Mutating a helical minibinder against a LuxR family regulator

A loop histidine, able both to pack against a side chain and to hydrogen bond with it, marks this site on a two-component LuxR family transcriptional regulator from Burkholderiales. Around it lie a leucine, several acidic residues and a helix with a hydrophobic face. All structures and binding effects here are computed, and none is measured.

Target sequence: MPIRVLIVEDNAVARGFLTRVVRESFSDELSFVEAAGIEAASAALDLQGQGTEAFRLILCDLEQPDQAGLTLLARLAGYPAIRIATTLHSDDDHLFPALQCGASGYLLKEDRFEVLVEELQRIVRGQPPLSPSMARRMLAFLRAQPLPEGDARALTPRESEVLLQISKGFTVKEIARLMGMKGQMVNEHIRGAYRKLALTSTPQQALLAGATLDT

Starting binder, 72 residues: SSKKYDKEIEKIIKIVAQNLENMSIEELKELIDRISELIANPEVSSEQKQILKKQRTKLRKELFIKKLEEEQ

Backbone model:
Amino acid sequence: MPIRVLIVEDNAVARGFLTRVVRESFSDELSFVEAAGIEAASAALDLQGQGTEAFRLILCDLEQPDQAGLTLLARLAGYPAIRIATTLHSDDDHLFPALQCGASGYLLKEDRFEVLVEELQRIVRGQPPLSPSMARRMLAFLRAQPLPEGDARALTPRESEVLLQISKGFTVKEIARLMGMKGQMVNEHIRGAYRKLALTSTPQQALLAGATLDT
Amino acid sequence: SSKKYDKEIEKIIKIVAQNLENMSIEELKELIDRISELIANPEVSSEQKQILKKQRTKLRKELFIKKLEEEQ
């Protein structure tokens, strides 16, 4: 059965580009549903996202008006698909809120086609991206959370160190060497930090923070 | 809330509203760079920065689409 993919993007040329990225990223048989906005995306989720027709991959554009992209991601908390935020540039103020809403990674549409293919493949393999600035924000946010001692939602010492090294600009390979571990383990720590960010954030608070940035 | 930049911001809004599709790739890049400079300027108010960020997003999308169309 085809892997079902939802692409939420209002521009037809941009949707075609993202479709090509996904097709190039996987050898699997794929079935695409394209939605120009949140209403079409909601309708597609209501009709085709239940039972055996659930989406396995969702690309959600953050640059839609009225925070529609963040709103959709917040509604999809816990939905059994890899949920990826897409935006044009890394300075999009809605990227961090998207991770707080449980996005499994992000794609920067201004990157070259080949870079996007590689990045999508990494996200699906559990190797999500993390820029130095996102690592700094993630580390600062998670350290500020008032969690009981030993709480499973708190960063482990290894996760904290990995985030710190990423924030300094080190690559996964360099961190693996510096910390004496395999690159796979570094990626597992990054994925753990993503998970803890989503667990310590509420989608409603992430939406509120995004709304404040837009005003 | 400096009024020092109000005229330039109004011009940018007008260009994006009226000329976006007619701008060349080079013109788009130059305007994006100028807006980014204004956003980094501490004399520009946070209200002005939000307006500028919305305009920059529109310009970046147009630049992205134009580059895709030229590559095809």

The binder meets the target with its third helix. Binder R60 rests on the histidine, target H89, while binder K53, R56, R60 and K61 pair with target carboxylates. Further along, binder F64, I65 and L68 cover target V13, A14 and F17. Each mutant is made from the current lead, the best design so far, and compared with it. Mutations always refer to the binder.

Mutant 1. R to S at position 56 and T to A at position 57. R56 forms a salt bridge with target D91, and T57 packs against target E63. Judged against the current lead, the pair confers diminished predicted binding. S56 finds no stable partner, and A57 only grazes target H89. Binder K53 and R60 also lose their salt bridges, though K61 and E69 gain some packing. The shorter side chains probably leave this stretch less well anchored.

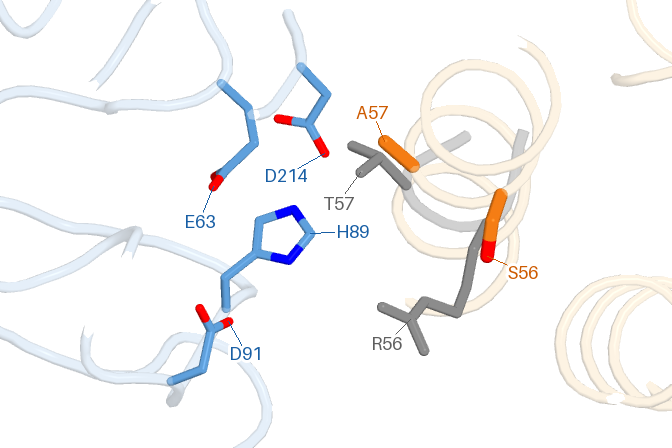
T57A and R56S near target E63, H89, D91 and D214, with old side chains gray, new ones orange and target residues blue. Throughout, dashed lines are the polar contacts of just the one model drawn; the text goes by what most predictions agree on, which may be fewer bonds.

Mutant 2. K to R at position 53 and R to Q at position 56. The old residues pair with target D93 and D91, respectively. The computed affinity of this mutant comes out about even with the current lead, which stays. Neither new residue holds a contact, and binder R60 loses D91 too, but R60 now hydrogen bonds to the backbone of target L88, and binder T57 to target H89. These bonds may compensate, and the salt bridges to D91 and D93 appear dispensable.

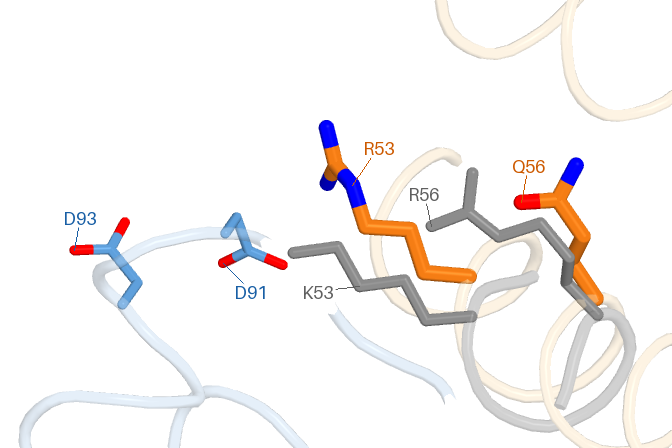
K53R and R56Q with target D91 and D93.

Mutant 3. R to E at position 60, K to F at position 61 and I to V at position 65. R60 touches target H89 and D91, K61 pairs with target E9 and D10, and I65 packs against target N11, V13 and A14. The mutations are predicted to leave the binder far less able to bind. No reliable bound arrangement emerges. Replacing two positive charges with a carboxylate and a ring plausibly suits this acidic surface badly, though no single mutation can be blamed.

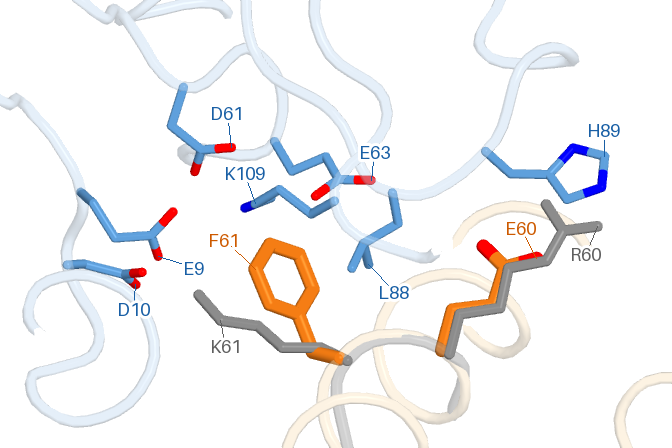
K61F and R60E laid onto the earlier design's pose, with target E9, D10, D61, E63, L88, H89 and K109.

Mutant 4. E to L at position 69. E69, near the end of the third helix, only brushes target V13. Judged against the current lead, the mutation confers improved binding in the model. L69 packs against V13, probably extending the hydrophobic contact where a carboxylate had little to offer a valine. The mutant becomes the current lead.

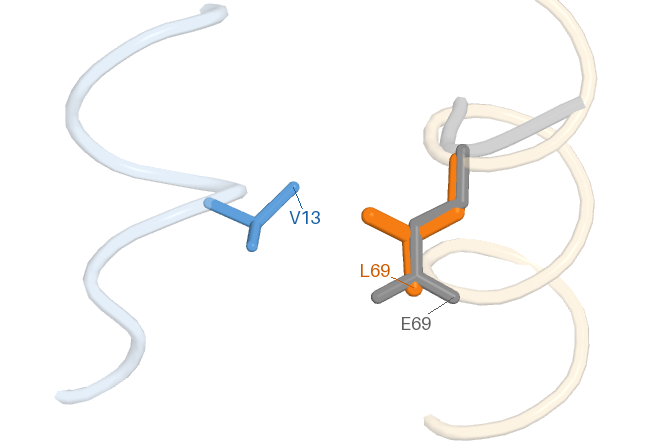
E69L beside target V13.

Mutant 5. S to E at position 46, R to N at position 60 and K to W at position 61. S46 has no lasting target contact, while R60 and K61 reach the acidic loops around target D91 and D10. Predicted affinity comes out far behind the current lead. The model cannot place this binder with confidence. As in mutant 3, both central positive charges are gone, and tryptophan may also be too bulky for the space lysine fills.

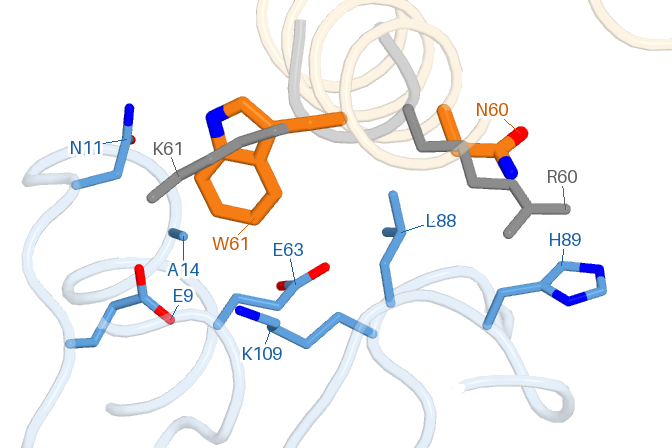
K61W and R60N with target E9, N11, A14, E63, L88, H89 and K109.

Mutant 6. R to E at position 56, R to I at position 60 and L to G at position 68. Both arginines pair with target D91, and L68 lies against target V13 and F17. This mutant is expected to be far less able to bind. Its position on the target is uncertain, so any explanation is tentative. E56 could repel D91, I60 carries no charge, and glycine both removes a hydrophobic side chain and tends to weaken a helix.

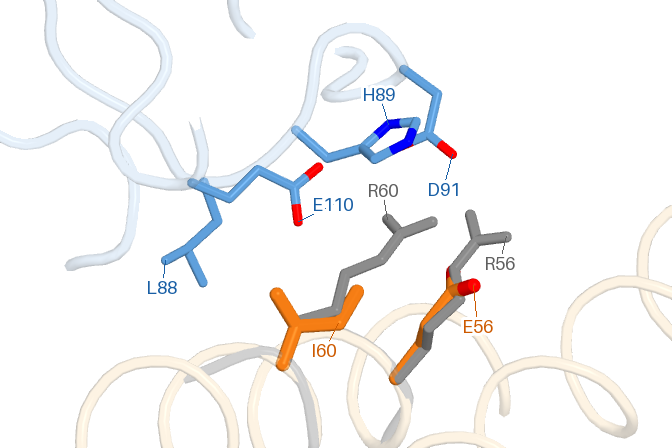
R60I and R56E laid onto the earlier design's pose, with target L88, H89, D91 and E110.

Mutant 7. R to K at position 60 and L to I at position 68. R60 contacts target H89 and D91, and L68 contacts target V13 and F17. Judged against the current lead, the pair confers improved predicted binding. K60 packs against target L88, while I68 keeps the partners leucine had. Binder T57 gains a hydrogen bond to target H89, binder K54 gains a backbone hydrogen bond with target D214, and the salt bridges of binder K53 and R56 lapse. The helix may sit more favorably, although neither mutation can take sole credit. Both carry forward into the new lead.

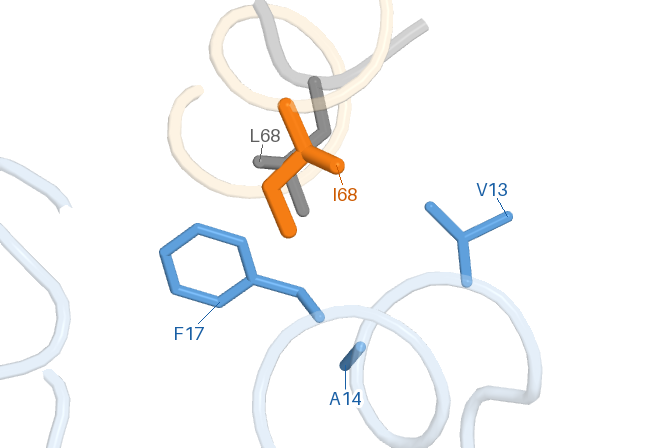
L68I with target V13, A14 and F17.

Mutant 8. K to R at position 67 and I to L at position 68. K67 has no stable partner, and I68 packs against target V13 and F17. The modelled affinity comes out behind the current lead. R67 also goes unpartnered, and L68 touches the same two residues, so the local contacts do not explain the drop. The loss of binder K60's packing on target L88 and of binder K54's bond with target D214 may contribute.

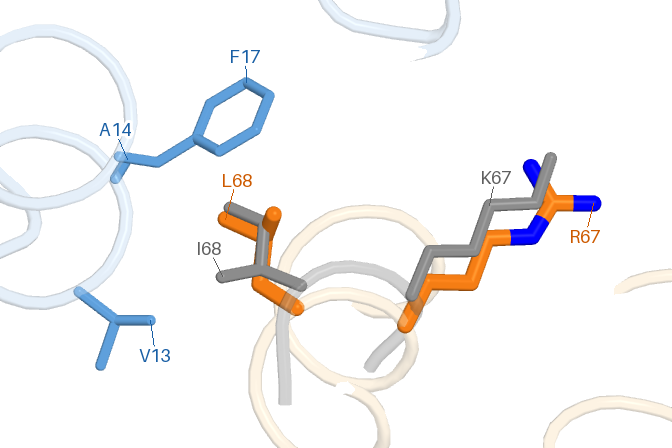
I68L and K67R with target V13, A14 and F17.

Mutant 9. K to L at position 60 and F to V at position 64. K60 rests on target L88, and F64 spans target A14, F17, L88 and K109. The pair is predicted to leave the binder far less able to bind. The binder shifts, with L60 against target L88 and H89, and V64 against L88, K109 and E110 but away from A14 and F17. Salt bridges to target D91 and D93 return, while contacts with D214 and the hydrogen bond to H89 disappear. Valine may be too small to seat the helix.

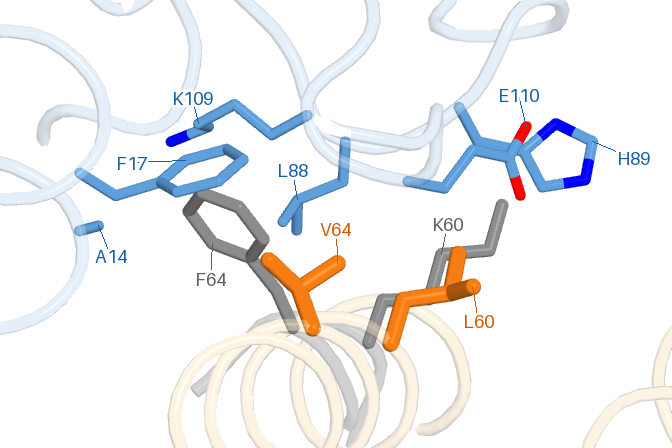
F64V and K60L with target A14, F17, L88, H89, K109 and E110.

Mutant 10. K to R at position 60, K to L at position 61 and F to I at position 64. K60 touches target L88, K61 pairs with target D10, and F64 lies between the target's helix and loops. Judged against the current lead, the trio confers greatly diminished computed binding. R60 hydrogen bonds to target H89, L61 trades the salt bridge for packing on L88, and I64 misses target A14 and F17, as valine does. Arginine at position 60 is tolerated in earlier leads, so the other two mutations are the likelier causes.

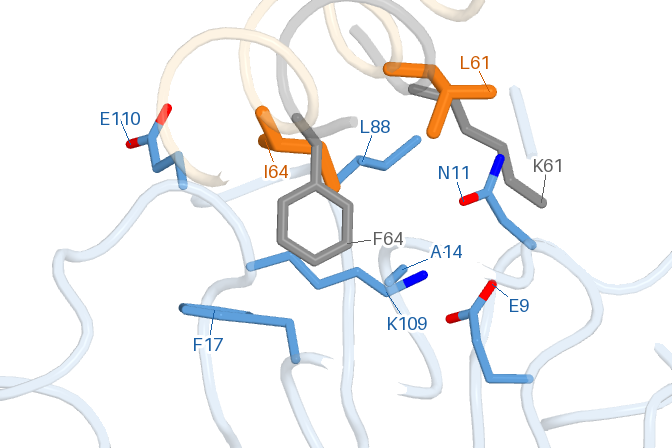
F64I and K61L with target E9, N11, A14, F17, L88, K109 and E110.

Mutant 11. F to V at position 64, alone. The ring contacts target A14, F17, L88 and K109. Predicted affinity comes out far behind the current lead. V64 packs against target L88, K109 and E110, and the binder again loses D214 and its hydrogen bond to H89. This mutation is therefore enough to account for a drop like that of mutant 9. A short side chain branched next to the backbone seems a poor fit here.

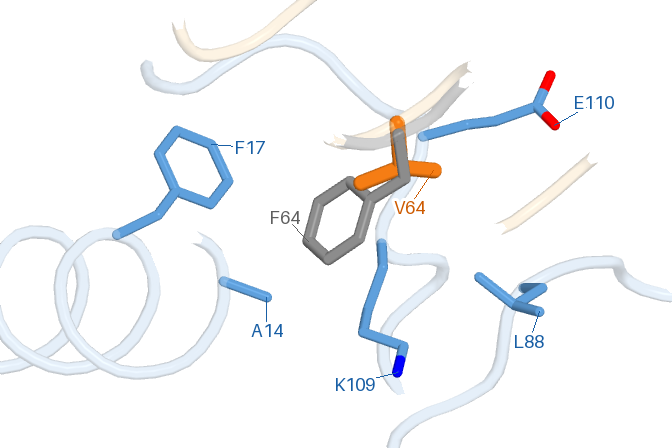
F64V with target A14, F17, L88, K109 and E110.

Mutant 12. K to Y at position 60. The lysine packs against target L88. The mutant is expected to be far less able to bind than the current lead. Y60 touches L88 and H89 and hydrogen bonds to H89, but binder T57 loses its own bond to that histidine and binder K54 leaves target D214. The regained salt bridges to target D91 and D93 do not make up for it. A slender, positive side chain probably suits this spot better than a rigid, neutral ring.

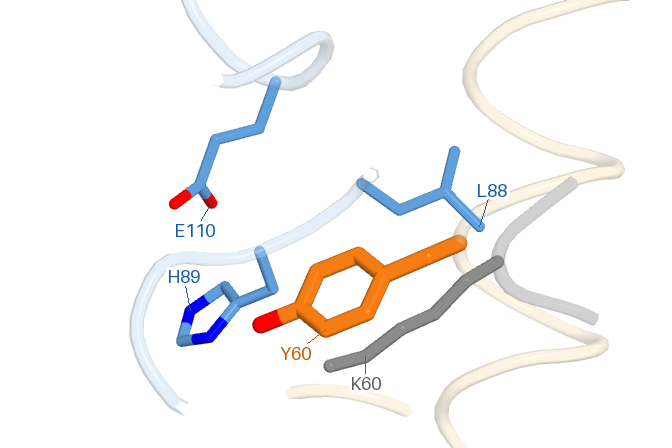
K60Y with target L88, H89 and E110.

Mutant 13. L to R at position 63, F to L at position 64 and K to R at position 67. L63 and K67 have no lasting target contacts, while F64 touches target A14, F17, L88 and K109. Judged against the current lead, the three confer improved predicted binding, and all carry forward. R63 forms a salt bridge with target E110. R67 packs against E110 and hydrogen bonds to the backbone of E110 and D111, despite the like charge of target R112 nearby. The contacts with target D214 are lost. L64 touches the same residues as valine and isoleucine do, so losing A14 and F17 cannot alone explain those earlier drops. Leucine may fit the helix better, or the arginines' hold on the loop may compensate. Since R67 finds no partner in mutant 8, its role seems to depend on its neighbors.

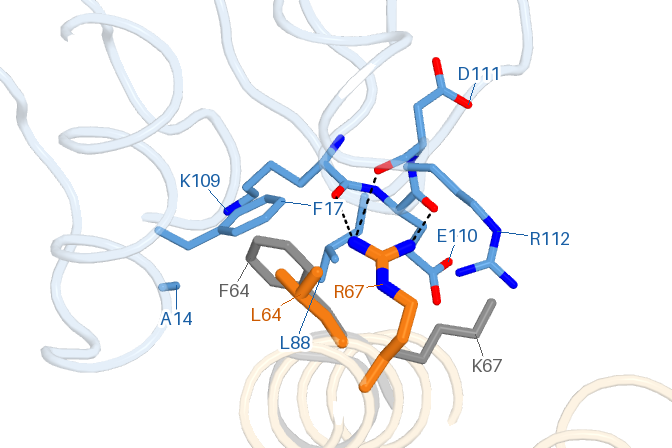
F64L and K67R with target A14, F17, L88, K109, E110, D111 and R112.

Mutant 14. D to S at position 6. D6 sits in the first helix and has no steady contact with the target. Computed affinity comes out about even with the current lead, which stays. S6 makes no contact either, as fits a position away from the interface.

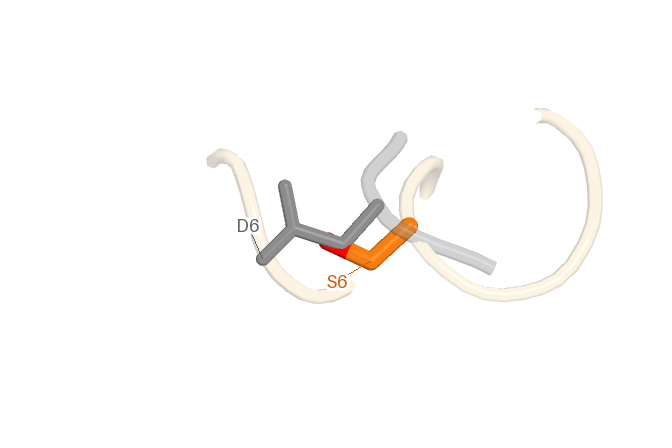
D6S, with no target residue close enough to be drawn.

Mutant 15. E to I at position 30 and I to L at position 68. E30, in the second helix, has no target partner, and I68 packs against target V13 and F17. The pair is predicted to leave the binder about as able to bind, and is not kept. I30 stays off the target and L68 keeps both contacts, though binder Q50 loses a hydrogen bond to the backbone of target T212. In this background, leucine and isoleucine appear to serve similarly at position 68.

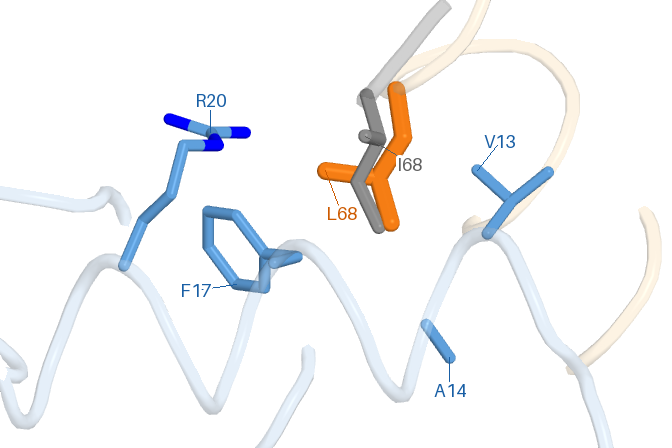
I68L with target V13, A14, F17 and R20.

The best design overall is mutant 13, which carries R60K, L63R, F64L, K67R, L68I and E69L. It is predicted to bind far better than the starting design, and its interface is modelled with confidence.

Final binder: SSKKYDKEIEKIIKIVAQNLENMSIEELKELIDRISELIANPEVSSEQKQILKKQRTKLKKERLIKRILEEQ

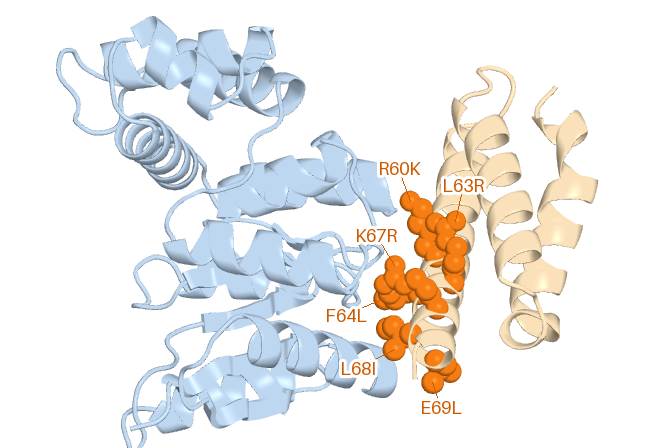
The final complex, with the target pale blue, the binder pale orange and side chains that differ from the start as orange spheres.

The predictions favor a helix with hydrophobic side chains at binder positions 65, 68 and 69 to cover target V13, A14 and F17, and with positive side chains facing the acidic loops. These include lysine at 61 for target E9 and D10, lysine at 60 lying against L88, and arginines at 63 and 67 for the E110 loop. Position 64 takes phenylalanine, or leucine alongside those arginines. Polar contacts complete the interface, with binder T57 bonding to target H89, binder Q50 to the backbone of target T212, and binder E71 pairing with target R112.

The predictions disfavor valine at 64 and tyrosine at 60, each costly alone. Isoleucine at 64, glycine at 68 and loss of the positive charge at 61 are also suspect, though they occur only alongside other mutations. Salt bridges to target D91 and D93 appear optional, and extra contacts at one position seem to help little when they displace those of its neighbors.